Minibinder variants against Aspergillus clavatus Dicer-like protein 1

A helical phenylalanine stands out among the aliphatic and charged side chains of this site on the Dicer dsRNA-binding fold domain of Aspergillus clavatus Dicer-like protein 1. A 78-residue minibinder meets the site mainly with its first two helices. All structures and binding effects here are computed, and none is measured in a laboratory.

Target sequence: AIAILARYASSLQYEKETTPQATYVVQSVGNTYVCEVILPEKSPIRGLTGSPAIRKSIAKQSAAFDTCLLLRRHKLLDDFFKSIYHKRLPA

Starting binder: SNNRADADADMDPEDRELERELDAKFEALMSQVGPAGLPELERGVREILREVDAIADIQAAQAHMRRALTELLEELSN

Structure prediction before any mutation:
Amino acid sequence: AIAILARYASSLQYEKETTPQATYVVQSVGNTYVCEVILPEKSPIRGLTGSPAIRKSIAKQSAAFDTCLLLRRHKLLDDFFKSIYHKRLPA
Amino acid sequence: SNNRADADADMDPEDRELERELDAKFEALMSQVGPAGLPELERGVREILREVDAIADIQAAQAHMRRALTELLEELSN
């Protein structure tokens, strides 16, 4: 899921800045961690906050997975989780 | 330890390896599941993440993750 989001974020740069990327912000909440995914500003979907987890790895994967599902539901990723922006060739 | 620098550097090496293997297996699973299987994929992955997170021993957590994701793929292929 993290790799899918990295490729999605990279696909958003066809007119502008280089190096757009997904950002992960991990916070400690009690005895758990919560991860927020922040997508580049060109993304129609800004990201989300995932479910709490005891391990940082699980918190991060939960947030990344949920974000991939959200992007697919909004047709920004295709049925195989590929970015639609790789196919755009504006005039 | 004393020489930690950034957020990713704060993650234990074993936890980083779990993250890396999880991500590789999720990508493989997600690339094989069609639209009809998406609800079951979502439910199965969330359940597996909770189960793995509940296992204190990292080696046992990794073994469970591998087994559970294999079983989920088999279920979705039927």

Substitutions are always in the binder, and each mutant is made from and compared with the incumbent, the best design so far.

Mutant 1. L to Y at position 38 replaces a helix 2 leucine that rests against target R72. The predicted grip on the target neither tightens nor loosens, and L38 stays. The tyrosine keeps that contact, reaches target F81 and hydrogen-bonds to the backbone of target D79, without evident benefit.

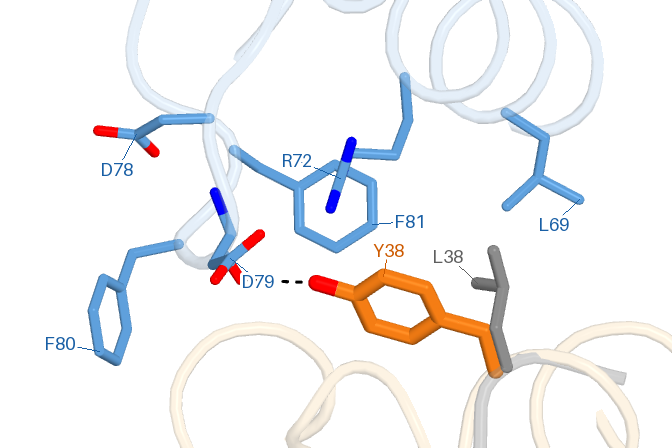
L to Y at position 38 near target R72, D79 and F81, with the old side chain gray, the new one orange and target residues blue. In every panel, a dashed line is a polar contact in that particular model; the text counts only contacts that most of the models share.

Mutant 2. The substitutions are D to V at position 8, D to W at position 15, P to Y at position 35 and V to I at position 45. Beforehand, D8 forms a salt bridge with target K60, D15 hydrogen-bonds to target S57, and P35 and V45 touch target D79 and F65 respectively. Once these are in the sequence, affinity is predicted to be lower, so the incumbent stands. V8 and W15 lose their polar bonds, which may outweigh the new contacts of W15 with target R55 and Y35 with target R72. No single substitution is isolated.

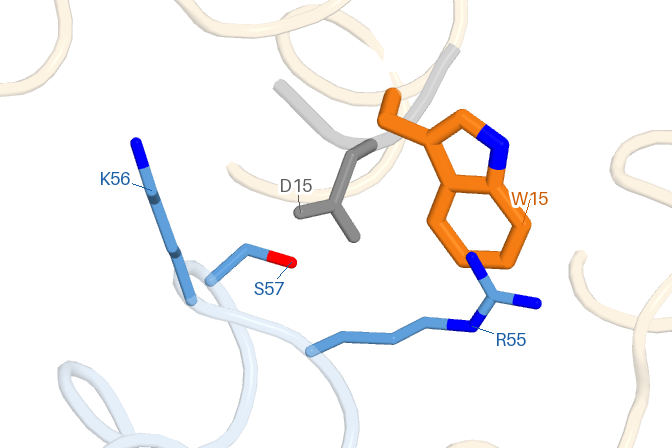
D to W at position 15, beside target R55, K56 and S57.

Mutant 3. P to D at position 35 changes the helix 2 proline lying against target D79. The likely effect, as modelled, is that binding gets neither stronger nor weaker, and P35 remains. The aspartate pairs with target R72 and K75 but also sits near the negative target D79, so attraction and repulsion may cancel.

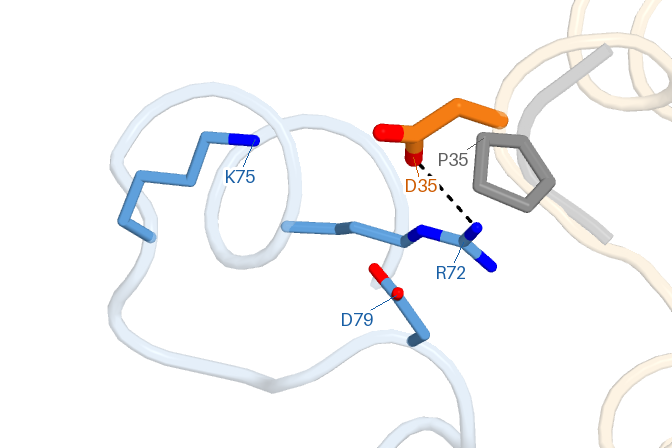
P to D at position 35, with target R72, K75 and D79.

Mutant 4. This combines R to S at position 4, D to E at position 15, S to T at position 31 and V to I at position 33. R4 has no steady partner, D15 in helix 1 bonds to target S57, and S31 and V33 graze target F80 and D79 respectively. Carrying these, the binder is expected to attach more firmly, and it becomes the incumbent. E15 keeps the bonds to target S57 and adds one to the backbone of target K56, while the other three new residues only skim the surface. The longer reach of glutamate is a plausible reason, but the gain belongs to the group.

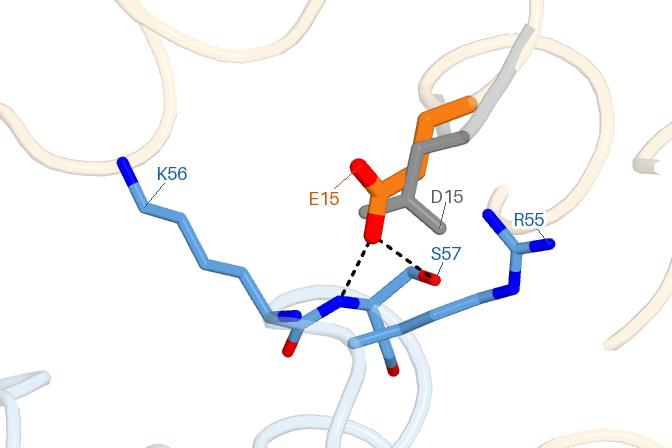
D to E at position 15, beside target R55, K56 and S57.

Mutant 5. The substitutions are D to Y at position 10, V to F at position 45, I to Y at position 55 and A to Y at position 56. D10 grazes target K56, V45 meets target F65, and the loop backbone of I55 and A56 hydrogen-bonds to target R55. Introduced into this binder, the set is a large predicted setback for binding and is dropped. F45 touches target Q61 as well as F65, but both loop bonds disappear, and binder M11 leaves target K56 and S57. The added rings may be too bulky for the original fit.

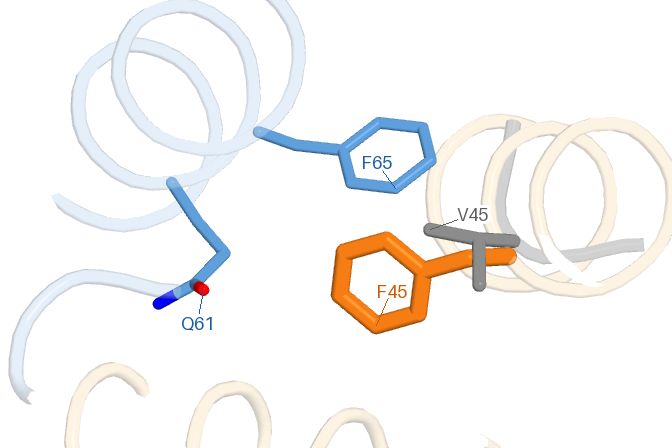
V to F at position 45, with target Q61 and F65.

Mutant 6. A to T at position 7 alters a residue of the N-terminal loop that touches target V26. Should it be made, recognition of the target is predicted to continue unaltered, so A7 stays. The threonine hydrogen-bonds to the backbone of target Y24, while binder D8 loses its salt bridge to target K60. The loop seems to trade one attachment for another.

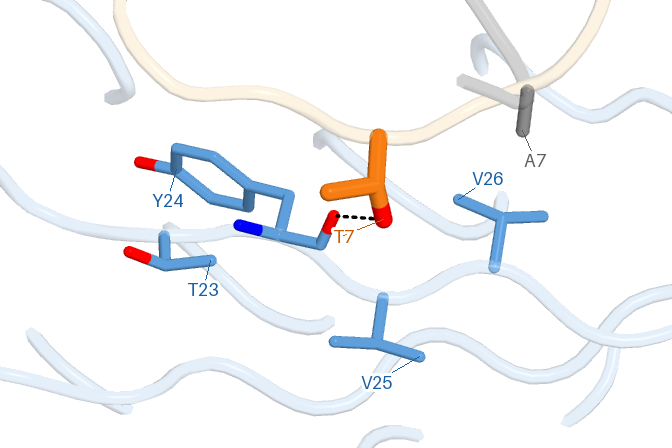
A to T at position 7 near target T23 through V26, with the old binder laid onto the new pose.

Mutant 7. E to L at position 19 replaces a helix 1 glutamate that lies against target I2, S57 and K60 and forms a salt bridge with the lysine. The modelled grip tightens slightly, making this the incumbent. Leucine keeps the contacts with target I2 and S57 and gives up target K60. A nonpolar side chain probably suits the neighboring isoleucine, whereas a partly buried carboxylate pays for shedding water.

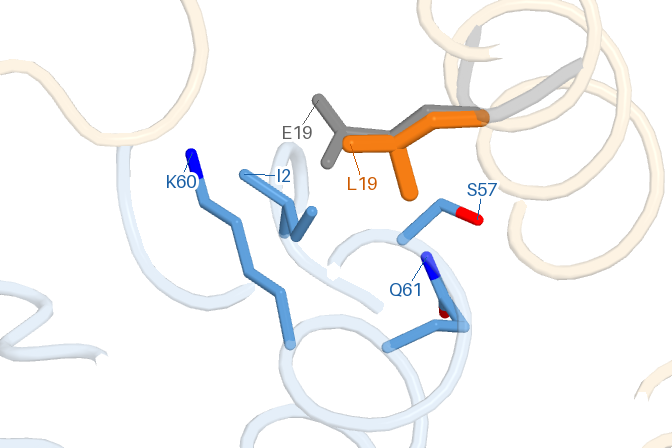
E to L at position 19, among target I2, S57, K60 and Q61.

Mutant 8. A to W at position 7 changes the loop alanine beside target V26. Once tryptophan is in the sequence, computed affinity is essentially unchanged, and A7 is retained. The ring spreads across target V26, K56 and K60, but contacts from a presumably mobile loop may be worth little.

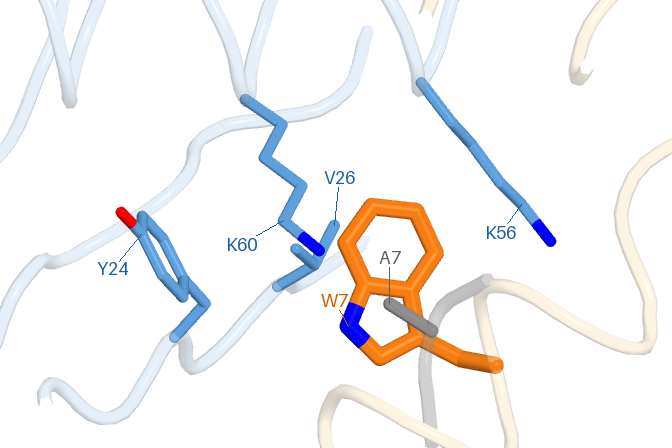
A to W at position 7, with target Y24, V26, K56 and K60.

Mutant 9. This combines A to T at position 7, E to D at position 15, F to I at position 26 and R to H at position 46. A7 touches target V26, E15 bonds to target K56 and S57, F26 leans on target Q61, and R46 pairs with target D66. The expected effect is that binding gets neither stronger nor weaker, and none is kept. D15 loses the bond to target K56, I26 and H46 both reach target F65, and H46 holds target D66 by a hydrogen bond in place of the salt bridge. These changes may offset one another or may each be small.

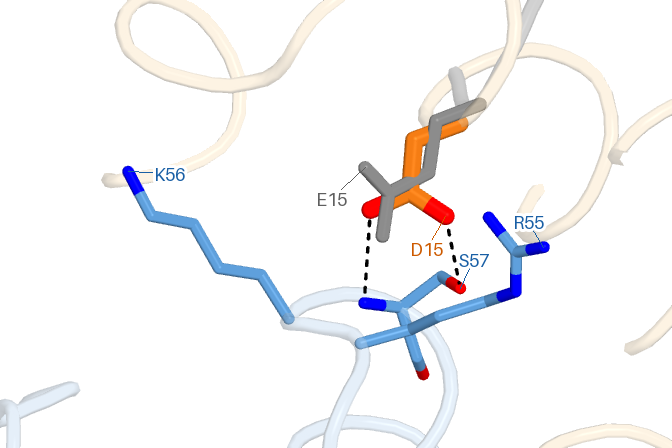
E to D at position 15, beside target R55, K56 and S57.

Mutant 10. Q to R at position 32 changes a residue at the end of helix 1 that only brushes target F80. Carrying arginine, the binder is predicted to attach with about equal firmness, and Q32 stays. The new side chain is just as marginal to the interface, which probably explains the indifference.

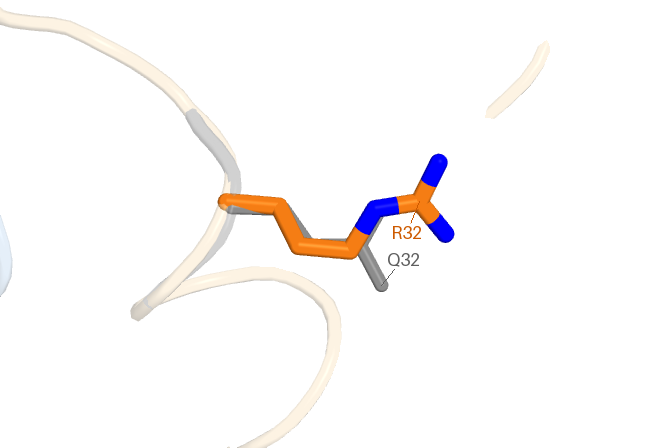
Q to R at position 32, with no target residue close enough to draw.

Mutant 11. The substitutions are L to F at position 19, D to S at position 23, M to L at position 30 and A to P at position 56. L19 touches target I2 and S57, and D23 hydrogen-bonds to target Q61 and the backbone of target A1, I2 and A3. M30 nestles among target A1, I4, F65, C68 and F81, while A56 bonds to target R55. Introduced together, they are a predicted setback for binding, and the incumbent holds. S23 keeps only target Q61 and L30 loses target C68, though F19 gains contacts and P56 preserves its backbone bond. Losing the bonds from D23 is a likely cause, but is not isolated here.

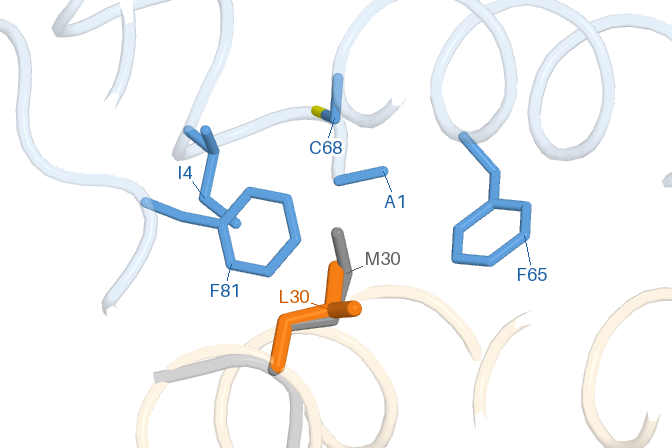
M to L at position 30, among target A1, I4, F65, C68 and F81.

Mutant 12. R to H at position 46 replaces, on its own, the helix 2 arginine paired with target D66. Should it be made, modelled recognition continues unaltered, and R46 remains. Histidine hydrogen-bonds to target D66 and lies against target F65, apparently an adequate exchange for the salt bridge.

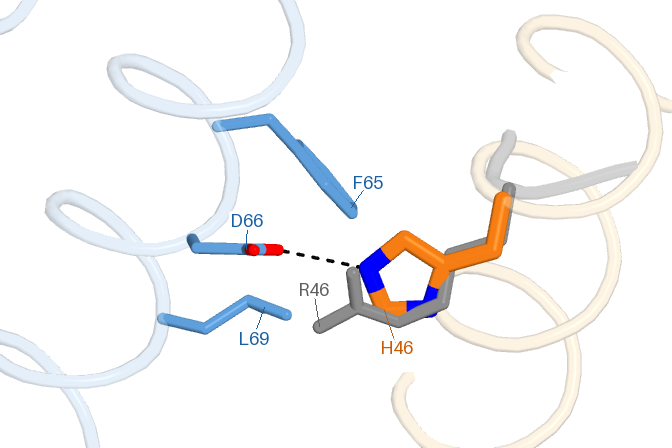
R to H at position 46, with target F65, D66 and L69.

Mutant 13. E to D at position 15 shortens the side chain bonded to target K56 and S57. The computed grip neither tightens nor loosens, and E15 stays. Aspartate holds target S57 but misses the backbone of target K56, while binder D10 gains a hydrogen bond to that lysine. Either acid seems to serve, which cautions against crediting E15 alone for mutant 4.

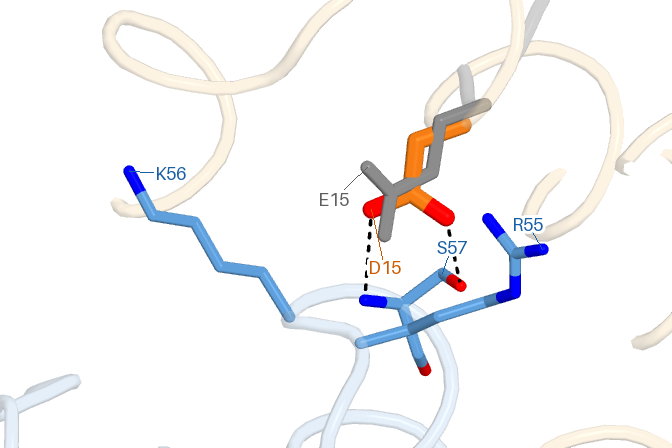
E to D at position 15, near target R55, K56 and S57.

Mutant 14. This combines D to N at position 10, D to M at position 23, Q to Y at position 32 and E to W at position 42. In the incumbent, D10 pairs with target K56, D23 bonds to target Q61 and A1 through A3, Q32 brushes target F80, and E42 rests on target L69. Once these are in the sequence, predicted affinity is far lower, and the set is discarded. The binder cannot be placed reliably, so its new contacts are unknown. As in mutant 11, removal of D23 is one suspect.

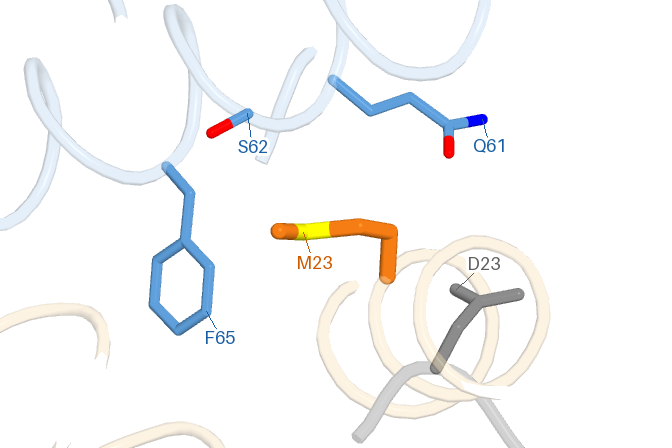
D to M at position 23 with target Q61, S62 and F65, the old binder laid onto the new pose.

Mutant 15. D to I at position 23 changes only the helix 1 aspartate bonded to target Q61 and the backbone of target A1 through A3. The predicted effect is that binding gets much weaker, and D23 is kept. Isoleucine makes none of these bonds and hardly reaches target A1 and Q61. The carboxylate probably caps exposed backbone NH groups at the start of the target's first helix. Isoleucine and methionine cannot do this, and serine appears too short.

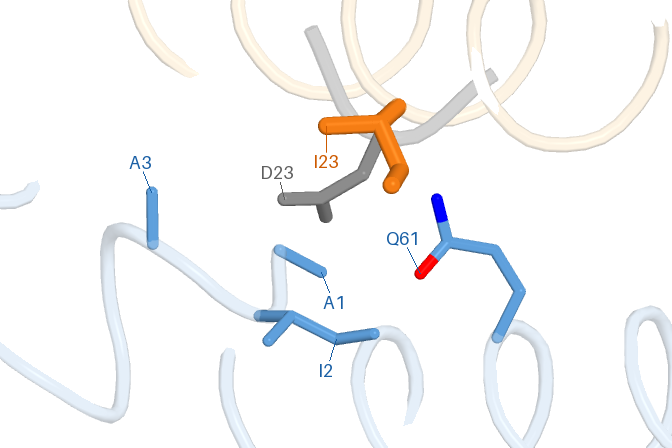
D to I at position 23, with target A1, I2, A3 and Q61.

Mutant 16. F to V at position 26 replaces the helix 1 ring that leans on target Q61. Carrying valine, the binder is expected to attach slightly more firmly, and it becomes the incumbent. Binder V26 now touches target F65, as does binder L41. A smaller side chain may let both helices settle around that ring. Isoleucine also reaches it in mutant 9 without a net gain, though other substitutions cloud that comparison.

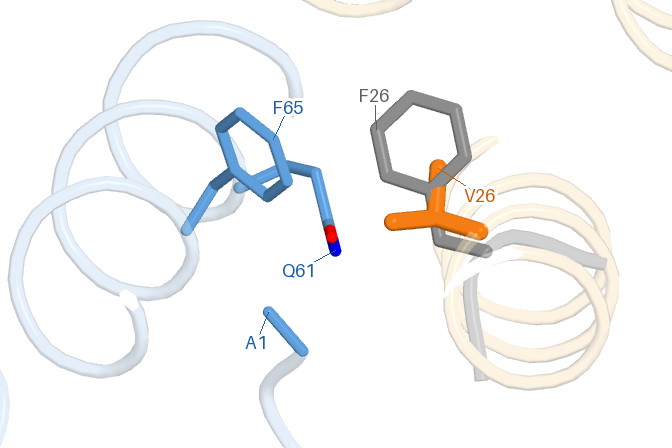
F to V at position 26, with target A1, Q61 and F65.

Mutant 17. E to D at position 15 shortens the glutamate bonded to target K56 and S57, now with binder V26 present. Introduced into this binder, it is a neutral change for predicted binding, and E15 stays. Aspartate again keeps target S57, apparently the sufficient contact. Binder L41 leaves target F65 at no evident cost, suggesting that this contact alone does not explain mutant 16.

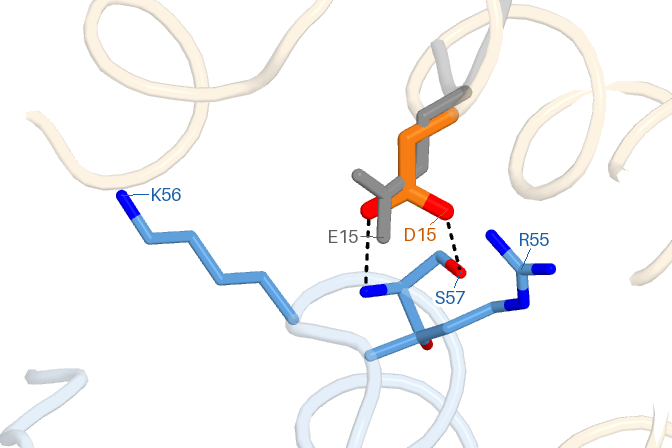
E to D at position 15, alongside target R55, K56 and S57.

The best design overall is mutant 16, whose predicted binding is far better than that of the start, with a confidently modelled interface. It carries S4, E15, T31 and I33 from mutant 4, L19 from mutant 7, and V26.

Final binder: SNNSADADADMDPEERELLRELDAKVEALMTQIGPAGLPELERGVREILREVDAIADIQAAQAHMRRALTELLEELSN

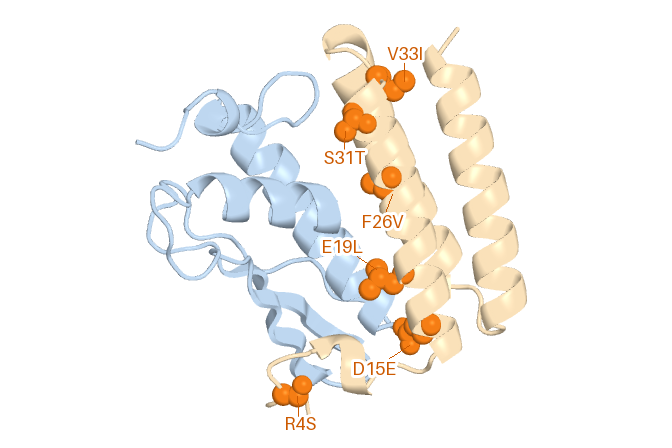
The final complex, with the target pale blue, the binder pale orange and side chains that differ from the start as orange spheres.

The predictions favor, most clearly, aspartate at binder position 23, facing the backbone at the start of the target's first helix. They also favor either acid at position 15 beside target S57 and, by slight margins, leucine at 19 against target I2 and valine at 26 against target F65. Binder M30 and V45 complete the nonpolar cover of that ring, and the backbone at 55 and 56 holds target R55, though these positions are changed only in groups. Binder L49, V52 and D53 meet target I58 but are untested. Position 46 accepts arginine or histidine opposite target D66.

Extra contacts from positions 7, 35 and 38 bring no predicted gain. The changes to avoid are a nonpolar residue at 23, combinations that remove the acids at both 8 and 15, and sets of bulky aromatics that include positions 45, 55 and 56.